Designing a minibinder against a bacterial thioesterase superfamily protein

The target is a bacterial protein of the thioesterase superfamily, possibly a single domain of it. The site is a stretch of beta sheet with an adjoining loop.

Target sequence: MTTPPPLDAAGDKPQGDRSADLTAGQTGHLPDVLGLEWLEAVPGLVRGRMTVAKHHMAPNGFLHAASVIALADSASGYGCVVSLPTGASGFTTIELKSNFLGTARQGDGVACEARLAHGGRNTQVWDAVVTAEATGKTMALFRCTQMVLYPKA

Starting binder: NDEIDRLDDELHDAREDLEEAGEKLSRKVRRNGGRARQYWRLSTGHVSLRLEGASPELRRRVRSDVREVKRRARVASRAIRRLLRAIRRLPQ

Computed backbone of the complex, before any changes:
Amino acid sequence: MTTPPPLDAAGDKPQGDRSADLTAGQTGHLPDVLGLEWLEAVPGLVRGRMTVAKHHMAPNGFLHAASVIALADSASGYGCVVSLPTGASGFTTIELKSNFLGTARQGDGVACEARLAHGGRNTQVWDAVVTAEATGKTMALFRCTQMVLYPKA
Amino acid sequence: NDEIDRLDDELHDAREDLEEAGEKLSRKVRRNGGRARQYWRLSTGHVSLRLEGASPELRRRVRSDVREVKRRARVASRAIRRLLRAIRRLPQ
């Protein structure tokens, strides 16, 4: 008598990982249009990636800074959603910054890891590192501050 | 981080106080056939208030309530700015 492993959302992912649900739920929205893929999304941690296509590039031949920001901001936003305190209904972004330390070319894989730096009742802060998959070289350091929203009584 | 946690608590209290004043204003305006629309701009800390369907007499009656909402919005805005300054000092 053999029993297969329990059927979780992605057999090799931590229990409670929202990455598959988040990837499915973004259909037709900006992260889907940009081809952002989510590999892990648990409280305090989001990992994602993109493959650089022409529409990620600036006309001058460099990877558009806004494409890098879109990956890191989406990671941080999904991180906030899966890390919301009890009773919260959502968030709004109030500040972000990014320092660009490297670039990528069309066809390259780009990874992002976002980690919770502060999780309060009213705010969250997320730090994200964007890296080139082939080399592991850091492409950007990103920080995002969100205001936590609560429903009215 | 103790400083950030303390500032987060101060912001929480300021937001609750602002919501309380806003709800009081909204109830008073609604009882008199109007609608109060409120928007708190996080970047500047200003609150924009619109009293739709309110007579000039009702606008006079709620003047002190409007001032209180604006006062509490300024307190909340200072709390946000203090918190953001502390966050910018966090090591990355």

The 92-residue binder meets the site mainly through two helices and its C-terminal tail. Residues numbered up to 92 below are the binder's, and all higher numbers are the target's. Nothing here was made or measured, so structures and binding effects alike are predictions.

The first variant is D8S+L42M+L84Y+R88E. Binder Asp8 hydrogen-bonds to target His118, Asn122 and Thr123, Leu42 rests on Ile94 and Met147, Leu84 lies against Glu95 and Thr145, and Arg88 pairs with Glu95. The set is expected to reduce affinity. Ser8 holds only Thr123, Tyr84 bonds to the Ile94 backbone, and Met42 and Glu88 find no lasting partner. A thinner hydrogen-bond network and an acid near Glu95 are both plausible costs.

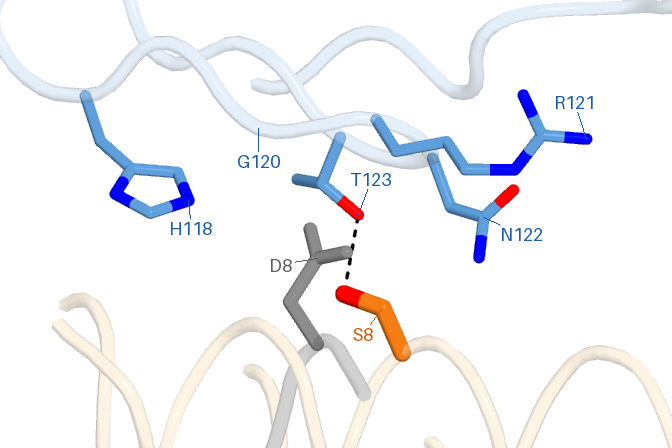
D8S beside target His118, Asn122 and Thr123, with the old side chain gray, the new one orange and target residues blue. The close-ups each come from a single predicted structure, whose polar contacts are dashed; the discussion ignores those that don't recur across predictions.

D8T+L83H+P91E+Q92Y alters Asp8 along with Leu83, which touches target Thr123, Pro91, whose backbone bonds to Arg143, and Gln92, which reaches Lys97, Asp127 and Phe142. It is predicted to be very harmful. No reliable bound structure emerges, so the damage cannot be traced to one mutation.

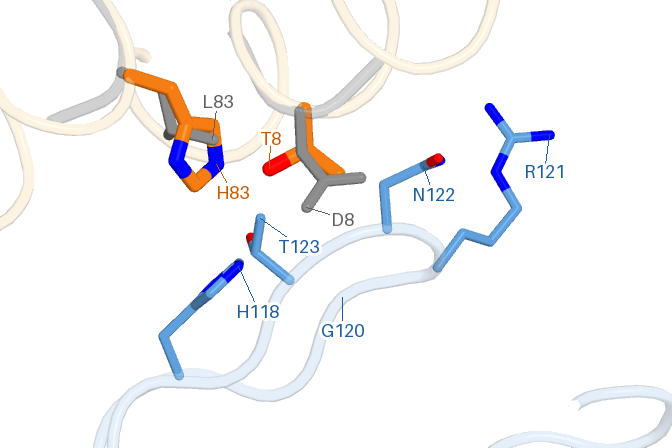
D8T and L83H near target His118, Asn122 and Thr123, overlaid on the baseline's pose.

In I4Y+E19V, Ile4 starts against target His118, while Glu19 has no steady partner. Predicted affinity hardly moves, and the baseline stays. Tyr4 keeps His118 and adds hydrogen bonds to Gly120 and Thr123, but Leu11 slips off Met147 and Leu42 off Ile94, perhaps cancelling any gain.

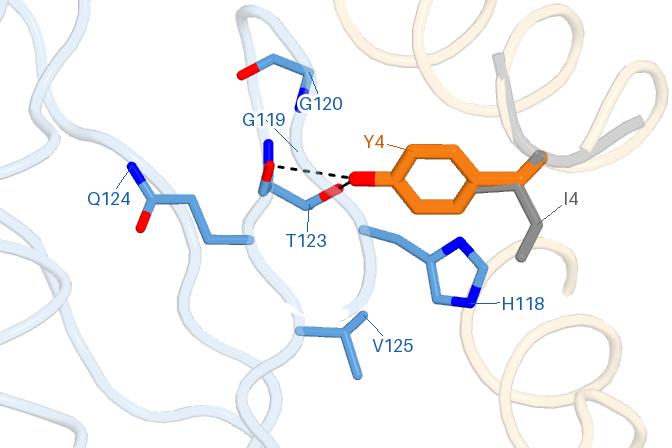
I4Y with target His118, Gly119, Gly120 and Thr123.

D8Y+I87Y puts aromatic rings in place of Asp8 and of Ile87, which sits on target Val125 and bonds through its backbone to Arg143. The pair is expected to reduce affinity sharply. The model cannot place this binder with confidence, possibly because tyrosine is too bulky at one or both positions.

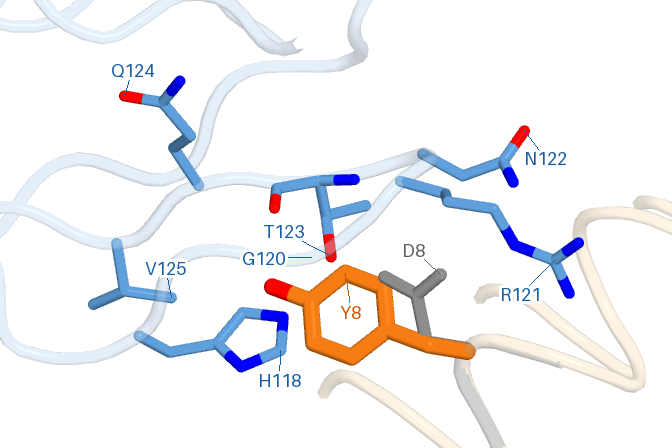
D8Y near target His118, Asn122 and Thr123, superposed on the baseline's pose.

Next comes L11F+R15H+I87L+R88H. Leu11 and Arg15 both lean on target Met147, Arg15 also bonds to Asn122 and Val148, and Ile87 and Arg88 engage Val125 and Glu95 respectively. A large loss of affinity is predicted. With no dependable complex to inspect, crowding at Met147 and loss of the Glu95 salt bridge remain guesses.

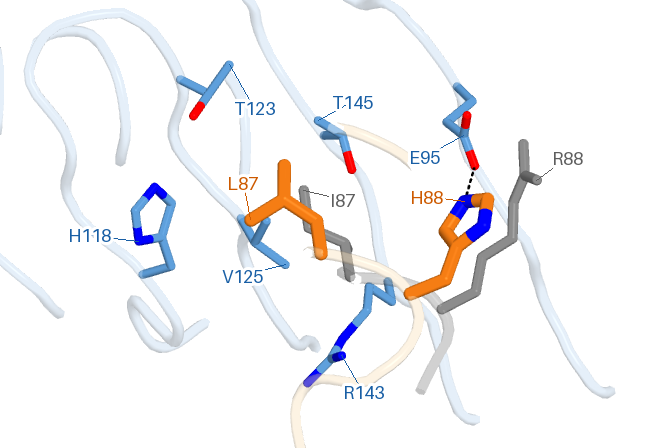
I87L and R88H with target Glu95, Val125, Arg143 and Thr145.

H12F+L90M replaces His12, which contacts target Arg121 and hydrogen-bonds to Asn122, and Leu90, which lies on Arg143. This is predicted to be helpful and becomes the baseline. Phe12 spreads across Arg121, Asn122 and Tyr150, while Met90 keeps Arg143 and extends to Ala117. Broader nonpolar contact at either position may explain the gain.

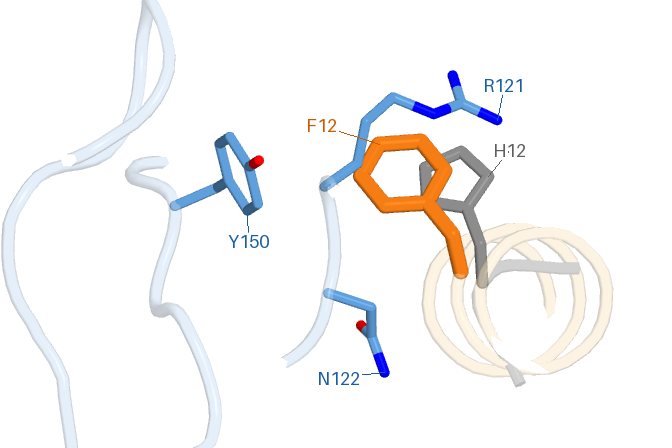
H12F beside target Arg121, Asn122 and Tyr150.

Of the residues changed in S43P+R72E+I87V, only Ile87 holds the target steadily, at Val125. The variant is expected to enhance affinity, and all three mutations carry forward. Val87 touches both Val125 and Arg143 and makes a backbone hydrogen bond to the latter, though Asp8 lets go of His118. A smaller side chain may seat the helix end better, but Pro43 and Glu72 could contribute indirectly.

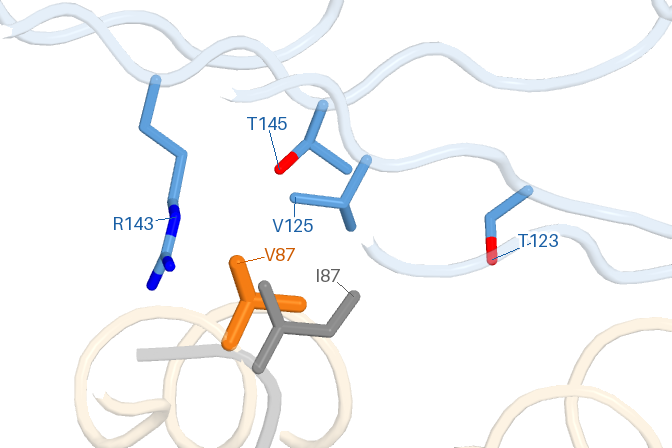
I87V among target Thr123, Val125, Arg143 and Thr145.

I4L+F12E+R15L+W40S changes Ile4 on target His118, Phe12 on Arg121 and Asn122, Arg15 at Asn122, Met147 and Val148, and Trp40, which has no regular contact. The prediction is again helpful, making this the baseline. Leu4 stays on His118, Glu12 forms a salt bridge with Arg121, Leu15 retains just Met147, and Asp8 gains a bond to Asn122. Less positive charge near Arg121 may help, although no mutation is isolated.

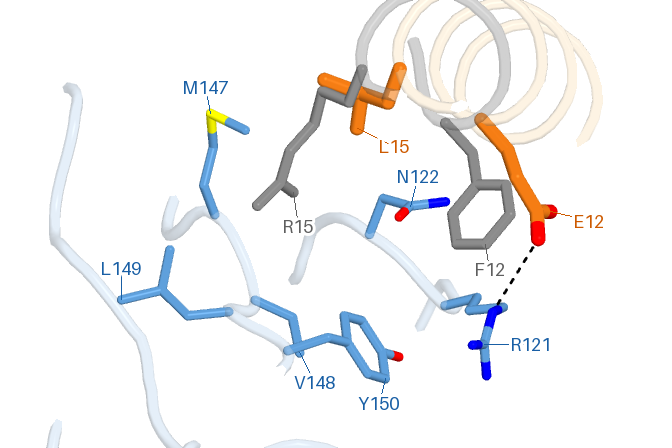
R15L and F12E with target Arg121, Asn122, Met147 and Val148.

E19D+R41P involves Glu19, which only grazes target Ala153, and Arg41, which has no steady partner. It is predicted to be harmless but no improvement, and is not kept. Neither new residue engages the target.

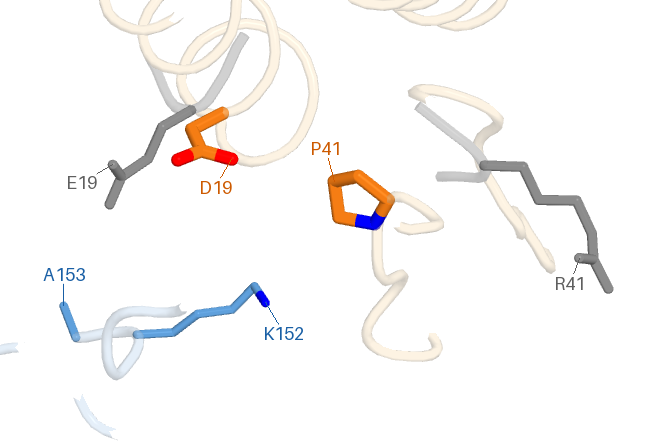
E19D and R41P with target Lys152 and Ala153.

L15I+L83Q+L84F+M90F swaps Leu15 on target Met147, Leu83 on Thr123, Leu84 on Ile94, Glu95 and Thr145, and Met90 on Arg143. Affinity is expected to fall steeply. No trustworthy binding arrangement is found, perhaps because added bulk and polarity disrupt the second helix's fit against the sheet.

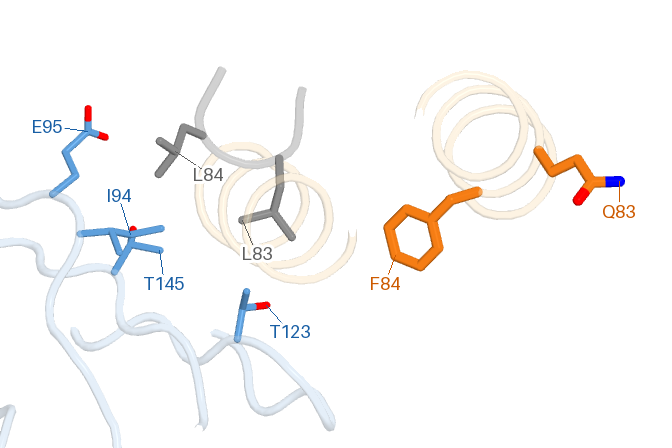
L84F and L83Q near target Ile94, Glu95, Thr123 and Thr145, placed on the baseline's pose.

E12G+S40P+L83I removes the Glu12 salt bridge to target Arg121, changes the noncontacting Ser40, and reshapes Leu83 on Thr123. Expected affinity is about the same, so the baseline stands. Gly12 just brushes Asn122, Ile83 still covers Thr123, and Asp8 adds a backbone bond to Asn122. The salt bridge therefore looks dispensable, unless the other changes compensate.

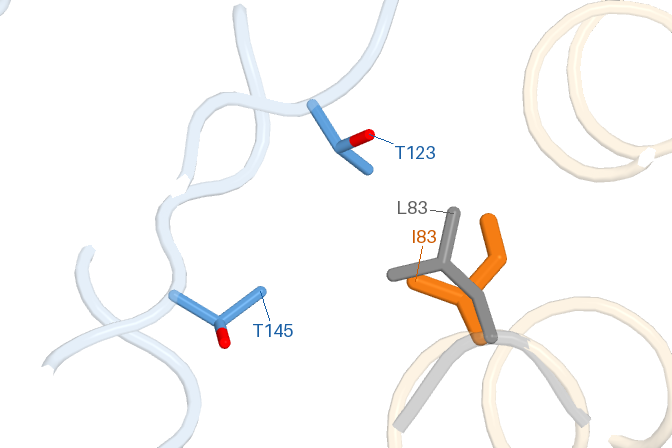
L83I with target Thr123 and Thr145.

L4E+L15E+L83D+M90K introduces charges where nonpolar residues meet target His118, Met147, Thr123 and Arg143, respectively. The predicted effect is severely harmful, and the binder's placement becomes uncertain. Burying charges is probably costly, and Lys90 could also repel Arg143.

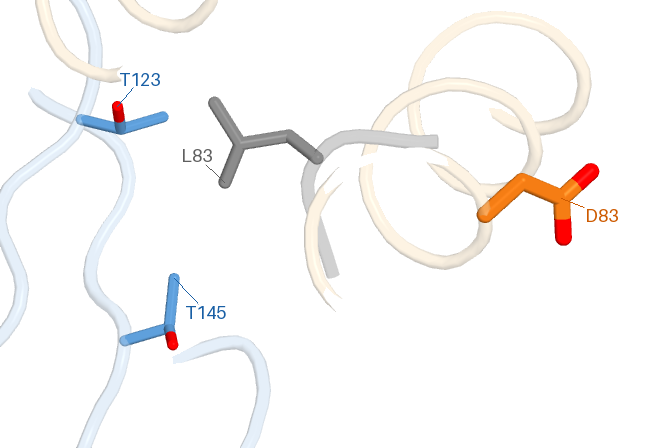
L83D near target Thr123 and Thr145, overlaid on the baseline's pose.

D8T+L15E+L42I+P91L affects Asp8 at target Asn122 and Thr123, Leu15 on Met147, Leu42 at the fringe of Met147, and Pro91 at Arg143. It is expected to reduce affinity greatly and yields no convincing complex. D8T and L15E have each appeared in another large predicted loss, which makes both suspects without separating them.

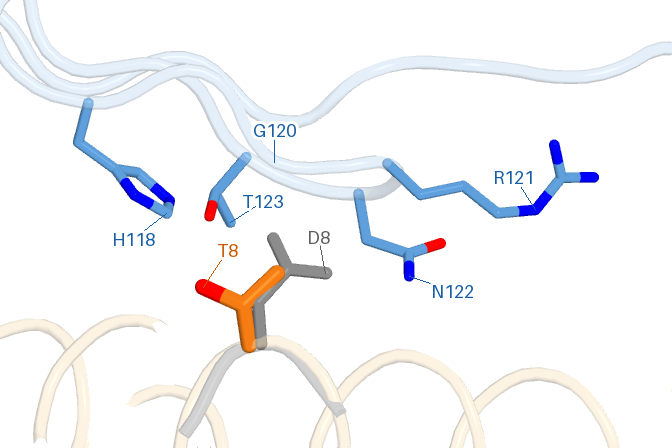
D8T beside target Gly120, Asn122 and Thr123, superposed on the baseline's pose.

L4A+L42F+L84V+P91R shortens Leu4 on target His118 and Leu84 on Ile94, Glu95 and Thr145, and replaces Leu42 near Met147 and Pro91 at Arg143. This combination is predicted to be harmful. Ala4 still touches His118, Phe42 settles on Met147, and Arg91 keeps the backbone bond. However, Val84 scarcely reaches the sheet, Met90 shifts from Arg143 to Ala117, and Gln92 loses Lys97, suggesting a looser helix end and tail.

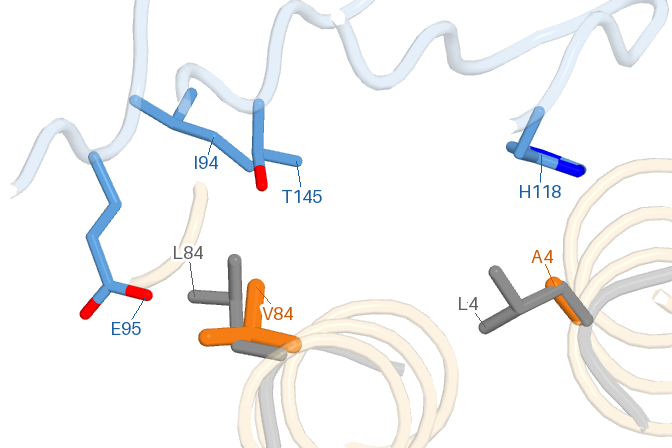
L84V and L4A with target Ile94, Glu95, His118 and Thr145.

R41P+E57A changes two residues with no lasting hold on the target. Predicted affinity is essentially unchanged, and the baseline is retained. Neither replacement picks up a contact.

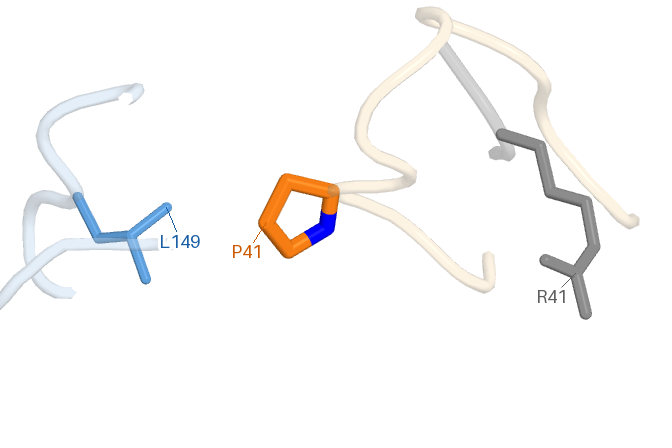
R41P near target Leu149, with the baseline binder laid onto the variant's pose.

The best design carries I4L+H12E+R15L+W40S+S43P+R72E+I87V+L90M. It is expected to bind far better than the starting binder, and its interface is modelled with confidence.

Final binder: NDELDRLDDELEDALEDLEEAGEKLSRKVRRNGGRARQYSRLPTGHVSLRLEGASPELRRRVRSDVREVKREARVASRAIRRLLRAVRRMPQ

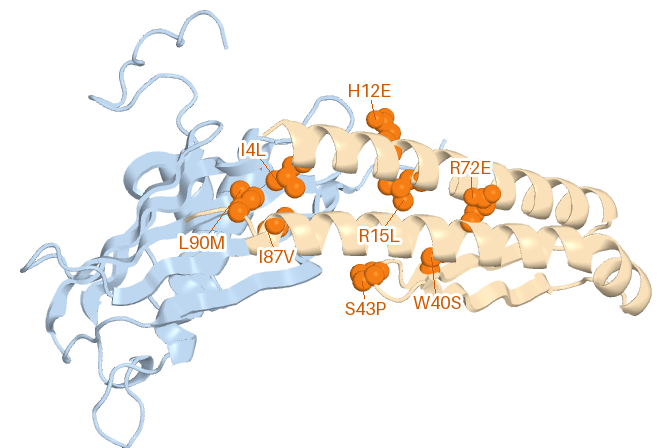
The final complex, target pale blue and binder pale orange, with side chains that differ from the start as orange spheres.

The predictions favor aspartate at binder position 8, hydrogen-bonding to target Asn122 and Thr123, together with aliphatic side chains across the sheet. These are Leu15 and Ile80 on Met147, leucine or isoleucine at 83 on Thr123, Leu84 over Ile94 and Thr145, and a compact Val87 on Val125. They also favor keeping Arg88 opposite Glu95, the Met90 and Pro91 backbone against Arg143, and Gln92 at Lys97. Position 4 accepts leucine, isoleucine or tyrosine on His118, and position 12 is permissive.

Changes to avoid are replacing Asp8, making position 83 polar, putting an acid at 15 or 88, resizing Leu84 and enlarging position 87. Each was tried only alongside other mutations, so these cautions are inferences from patterns in the predictions.